Q: What is the target, and where does the binder sit?

A: The target is 1-acyl-sn-glycerol-3-phosphate acyltransferase from Moorella. An 86-residue helical minibinder lies against a largely hydrophobic helical surface, rich in aromatic side chains. Every structure and binding outcome here is computed, not measured.

Q: Here is the target sequence: MKICLAVRMGICPHQKVPFLAEPYFRRILQVFYQFAKFVCYLFLRFFCRWEVQGRENFPLEGPVIVIANHISYLDPVAVGVAAPRTVRFMAKEELFHIPVVNWIIKGLHAFPVRRGRSDRAALKAALEVLQDGQVLGMFPEGTRSKDGRLLPFQHGAALLALKTGAPLLPVAVKNTNRVFRGGRIKVIIGRPLKFETAGPSTPQQVQDLTVAAYQAVAKMLA

And the starting binder: HDMSEEELVEFAKMNFEFLALMLKFLNDERRKKMARDIAELFANSDEDFQIMLDFARVLMGEDELMSEFLDILEEAYKEVKKEKNQ

Call the best design so far the template. What is your verdict on methionine in place of the binder's Asn15?

A: Unfavourable; predicted binding goes down. Asn15, in helix 1, touches the target's Phe35, Ala36 and Trp103 and hydrogen-bonds to the Ala36 backbone. Methionine reaches target Phe32 but gives up that bond and the Trp103 contact, which suggests that a small polar group fits better here. Asn15 stays.

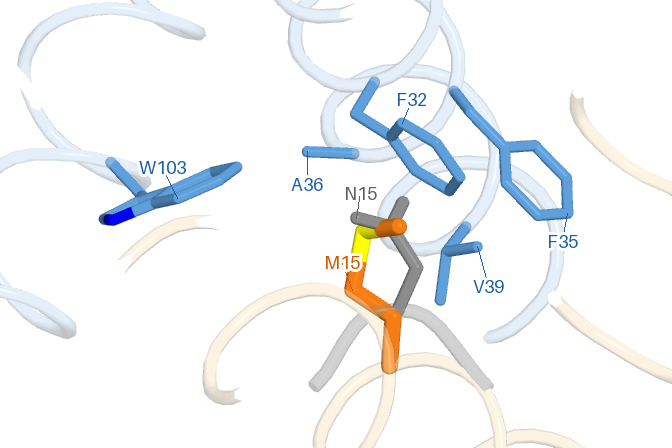
Methionine (orange) in place of Asn15 (gray), with target residues in blue, including Phe35, Ala36 and Trp103. The close-ups each come from a single predicted structure, whose polar contacts are dashed; the description keeps to bonds found in a majority of the models.

Q: Would a candidate with proline in place of Glu5 beat the template?

A: Most likely, yes, by prediction. Glu5 touches the target's Pro18, Leu20 and Phe25 and bonds to the Leu20 backbone, while proline keeps only Phe25. The contacts don't explain the gain, though proline may steady the start of helix 1. Pro5 joins the template.

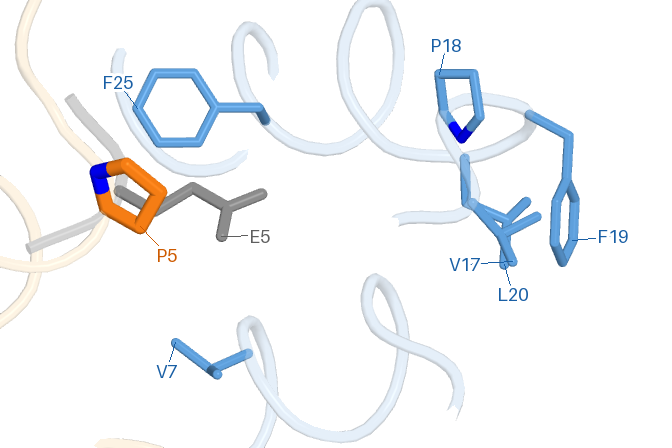
Proline in place of Glu5, near target Pro18, Leu20 and Phe25.

Q: How would binding shift with leucine in place of Phe16?

A: It is predicted to weaken. This helix 1 ring rests against the target's Phe32 and Phe35, whereas leucine only grazes Phe35. The binder's Asn15 also loses its hydrogen bond. Leucine seems too small to span both rings, so Phe16 remains.

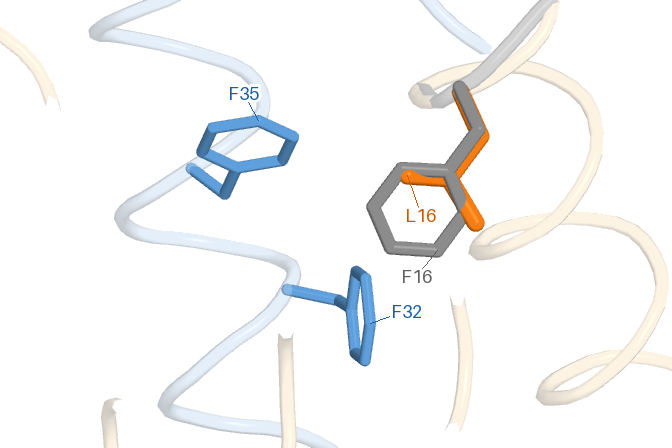
Leucine in place of Phe16, beside target Phe32 and Phe35.

Q: Summarise the consequence of tryptophan in place of Ile38.

A: Unaltered binding is expected. Ile38, in helix 2, meets the target's Phe35, Phe38 and Leu42, and tryptophan keeps the first two. The binder's Asn15 meanwhile switches its hydrogen bond from target Ala36 to Trp103. The extra bulk appears tolerated, but the edit is not kept.

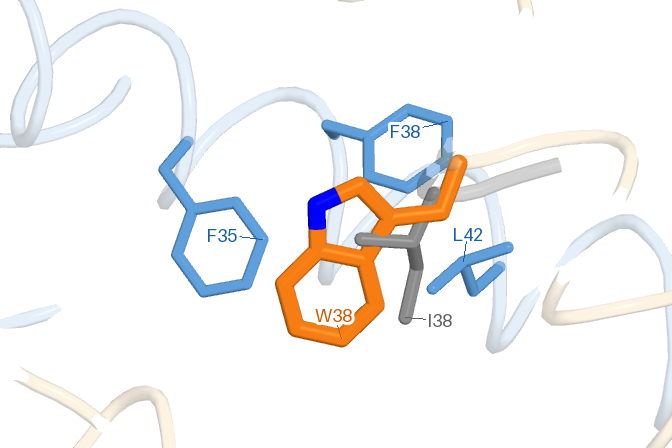
Tryptophan in place of Ile38, with target Phe35, Phe38 and Leu42.

Q: How do you judge glutamate in place of Asp48?

A: Neutral; predicted binding is flat. Either acid at this helix 3 position forms a salt bridge with target Arg27 and touches Val31. The binder's Ser45 loses its hydrogen bond to that arginine at no evident cost. Asp48 stays.

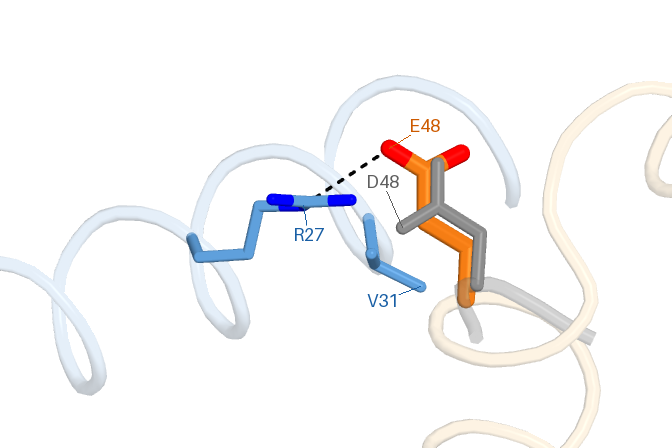
Glutamate in place of Asp48, near target Arg27 and Val31.

Q: If a candidate had leucine in place of Val9, would it outdo the template?

A: Probably not; they are predicted to be even. In the template, Val9 of helix 1 makes no lasting target contact. The longer leucine reaches the target's Leu5 and Met9, but this added packing seems to count for little, and Val9 remains.

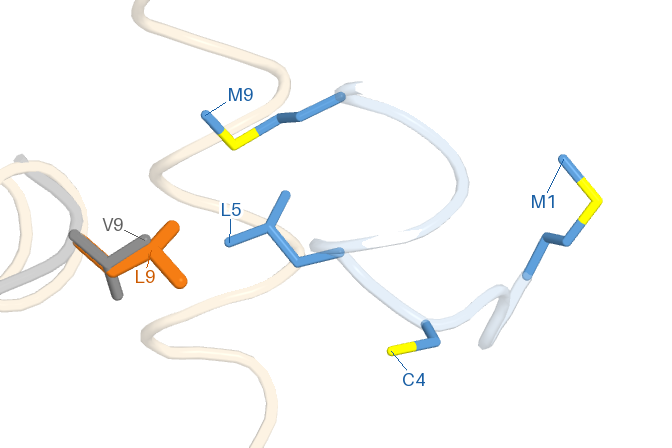
Leucine in place of Val9, with target Leu5 and Met9.

Q: What happens to binding with isoleucine in place of Phe42?

A: It would likely weaken, according to the prediction. From helix 2, Phe42 lies against the target's Val31 and Phe35. Isoleucine holds neither, presumably because the short, branched chain lacks the ring's reach. Phe42 is retained.

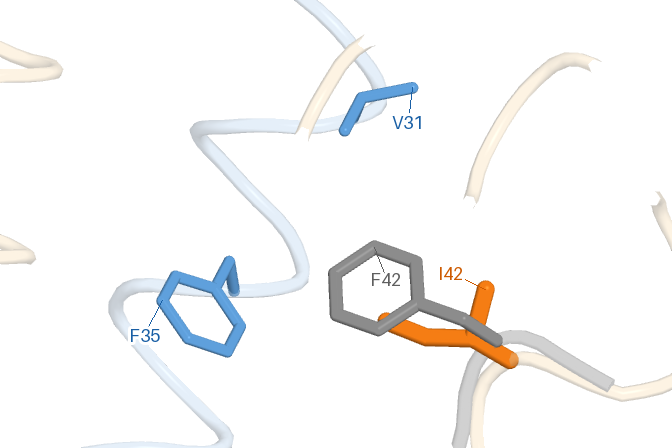
Isoleucine in place of Phe42, near target Val31 and Phe35.

Q: Sum up the effect of tyrosine in place of Phe49.

A: Enhanced binding, as modelled. Neither ring at this helix 3 position has a consistent target contact. A salt bridge appears between binder Asp54 and target Arg8, but it may not be the cause, and the effect looks indirect. Tyr49 is carried forward.

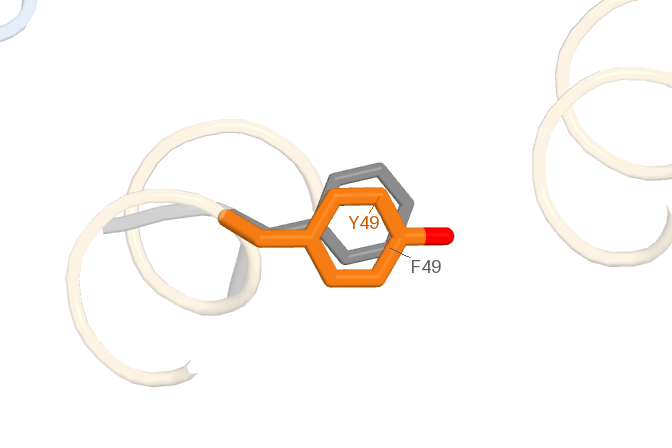
Tyrosine in place of Phe49, with no target residue close enough to be drawn.

Q: What verdict would you give tyrosine in place of Met3?

A: Unfavourable; computed binding drops. Met3, in the opening loop, touches the target's Leu29, Tyr33 and Lys106. Tyrosine keeps all three, adds Phe25 and hydrogen-bonds to Lys106, while binder Pro5 loses its own contact with Phe25. These contacts offer no clear reason for the drop. Met3 stays.

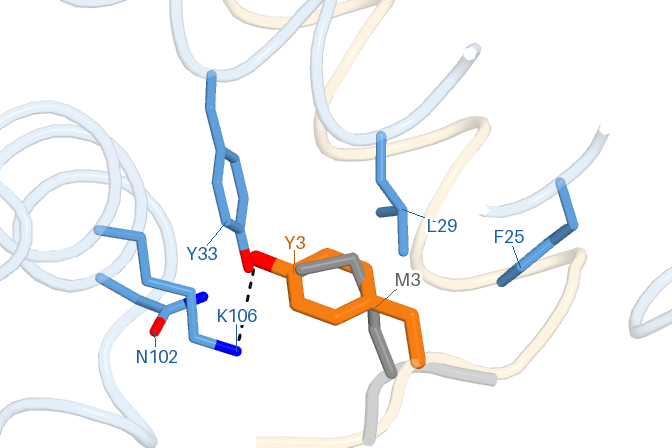
Tyrosine in place of Met3, among target Phe25, Leu29, Tyr33 and Lys106.

Q: Would tyrosine in place of Phe11 bind better than the template?

A: Most likely, yes, the prediction says. Both rings nestle from helix 1 among the target's Phe32, Tyr33, Ala36, Trp103 and Lys106. Tyrosine adds hydrogen bonds to the backbone of Trp103 and Gly107, so its hydroxyl plausibly anchors a ring that already fits. Binder Met14 loses target Val100 and the binder's Asp54 salt bridge disappears, but Tyr11 enters the template.

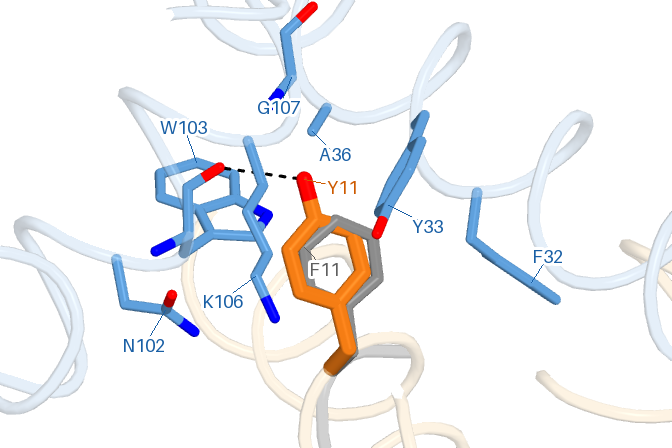
Tyrosine in place of Phe11, with target Phe32, Tyr33, Trp103 and Gly107.

Q: How would binding respond to valine in place of His1?

A: It is not expected to shift. The binder's first residue trades target Leu29 for Phe25. The bridge from binder Asp54 to target Arg8 also returns without benefit, which casts doubt on its importance. His1 remains.

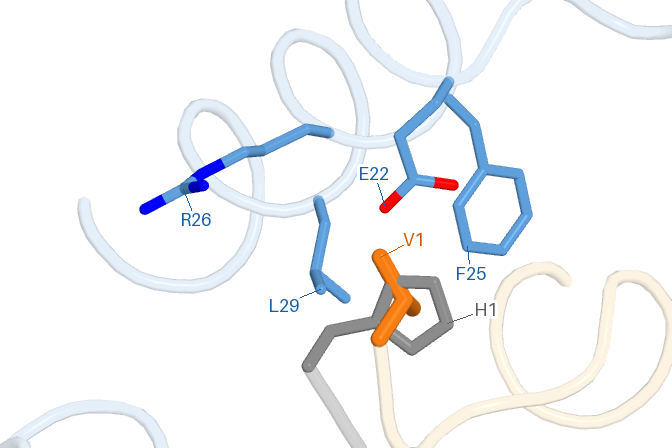
Valine in place of His1, near target Phe25 and Leu29.

Q: What is the upshot of isoleucine in place of Tyr11?

A: Greatly reduced binding is predicted. Of the tyrosine's target partners, isoleucine keeps only Trp103, and the backbone hydrogen bonds vanish. Binder Asn15 also moves its bond from target Ala36 to Trp103. The pocket probably needs a full aromatic ring to fill it, and Tyr11 stays.

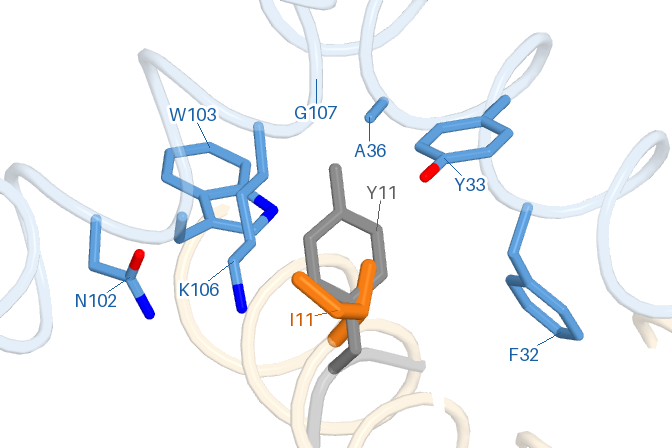
Isoleucine in place of Tyr11, with target Phe32, Tyr33, Ala36 and Trp103.

Q: And your verdict on tyrosine in place of Met22?

A: Strongly unfavourable; predicted binding falls a long way. Met22, in helix 1, fits against the target's Leu42, Phe43 and Phe47. Tyrosine exchanges Leu42 for Val39, and binder Leu26 loses target Phe46. A rigid ring with a polar tip may sit poorly where flexible methionine adapts to its greasy neighbours. Met22 is retained.

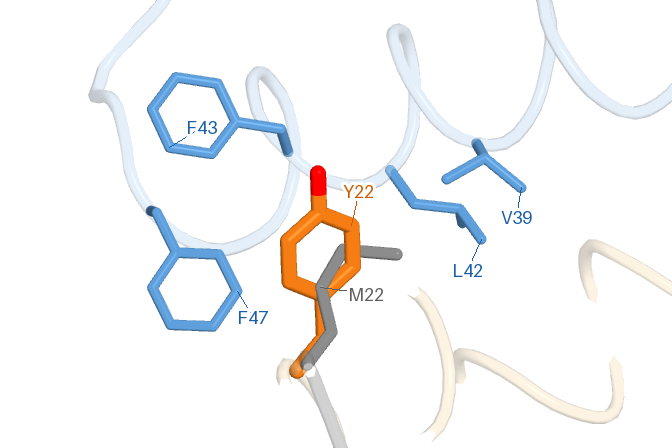
Tyrosine in place of Met22, among target Val39, Leu42, Phe43 and Phe47.

Q: Would a candidate with tryptophan in place of Phe55 come out ahead?

A: Probably not; it is modelled as level with the template. Both rings reach from helix 3 to the target's Ile28 and Phe32, so the larger one finds no new partner. Phe55 stays.

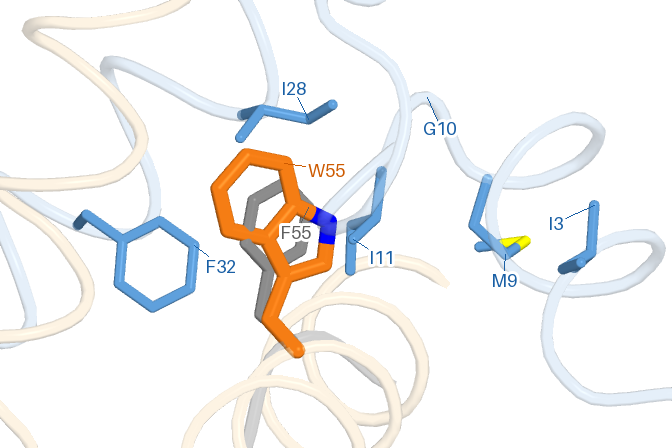
Tryptophan in place of Phe55, beside target Ile28 and Phe32.

Q: How would binding change with valine in place of Ile38?

A: No shift is predicted. Valine keeps target Phe35 but lets go of Phe38 and Leu42. With tryptophan also neutral, this position appears to accept hydrophobic side chains of quite different sizes. Ile38 remains.

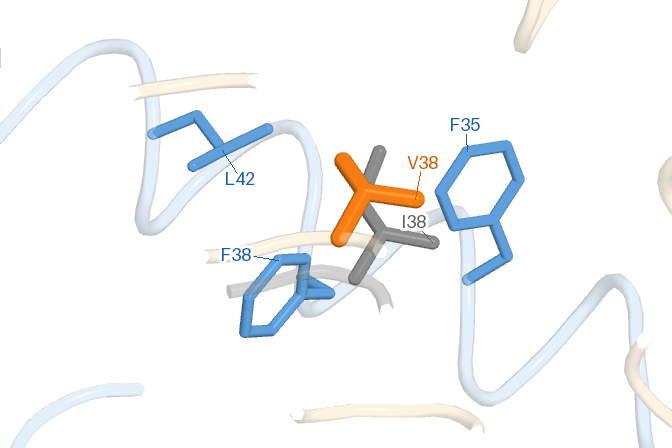
Valine in place of Ile38, with target Phe35, Phe38 and Leu42.

Q: Summarise the effect of glutamate in place of Met3.

A: Unaltered binding, as computed. Glutamate leaves the target's Leu29, Tyr33 and Lys106 and only brushes Phe25, which binder Pro5 no longer touches. The binder's Asp2 may compensate, taking up target Leu29 and forming a salt bridge with Lys106. The template keeps Met3.

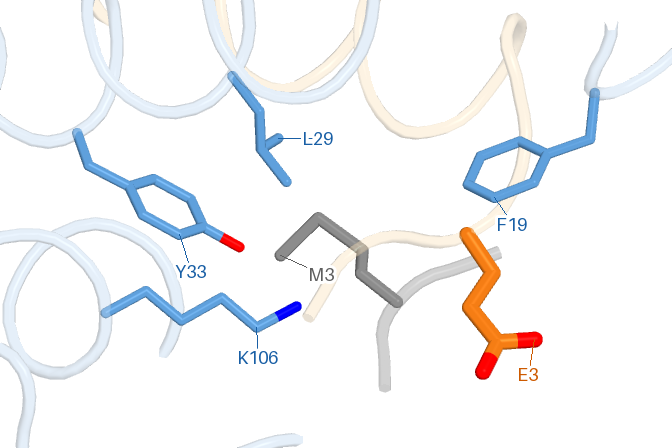
Glutamate in place of Met3, near target Leu29, Tyr33 and Lys106.

Q: Which candidate is best overall?

A: The one combining proline in place of Glu5, tyrosine in place of Phe49 and tyrosine in place of Phe11. It is predicted to bind far better than the start, and its interface is modelled with confidence.

Its sequence is: HDMSPEELVEYAKMNFEFLALMLKFLNDERRKKMARDIAELFANSDEDYQIMLDFARVLMGEDELMSEFLDILEEAYKEVKKEKNQ

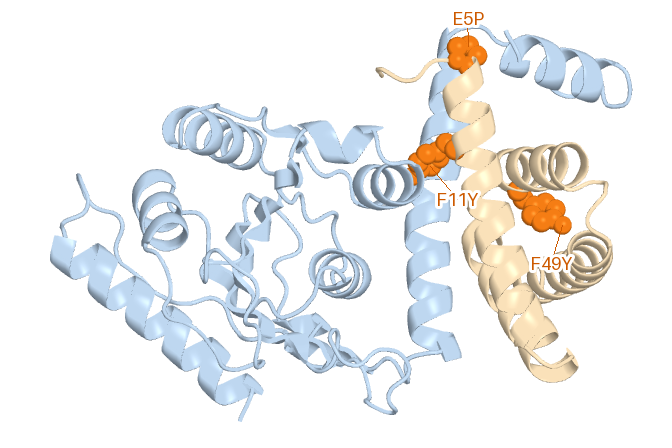
The final complex, with the target pale blue, the binder pale orange and the side chains that differ from the start as orange spheres.

Q: So what does this target want from a binder?

A: The predictions favour close hydrophobic packing with a few well-placed hydrogen bonds. On the binder, that means tyrosine at 11 to fill its pocket and bond to the target backbone, polar asparagine at 15, aromatic rings at 16 and 42 against target Phe35, and flexible methionine at 22. Either acid serves at 48, opposite target Arg27. The binder's Pro5 and Tyr49 are favoured too, perhaps for indirect reasons.

Binder positions 1, 9, 38 and 55 tolerate the hydrophobic alternatives tried. The predictions argue most strongly against isoleucine at 11 and tyrosine at 22, and also against smaller aliphatic chains at 16 and 42, methionine at 15 and tyrosine at 3. Extra contacts alone do not guarantee better predicted binding.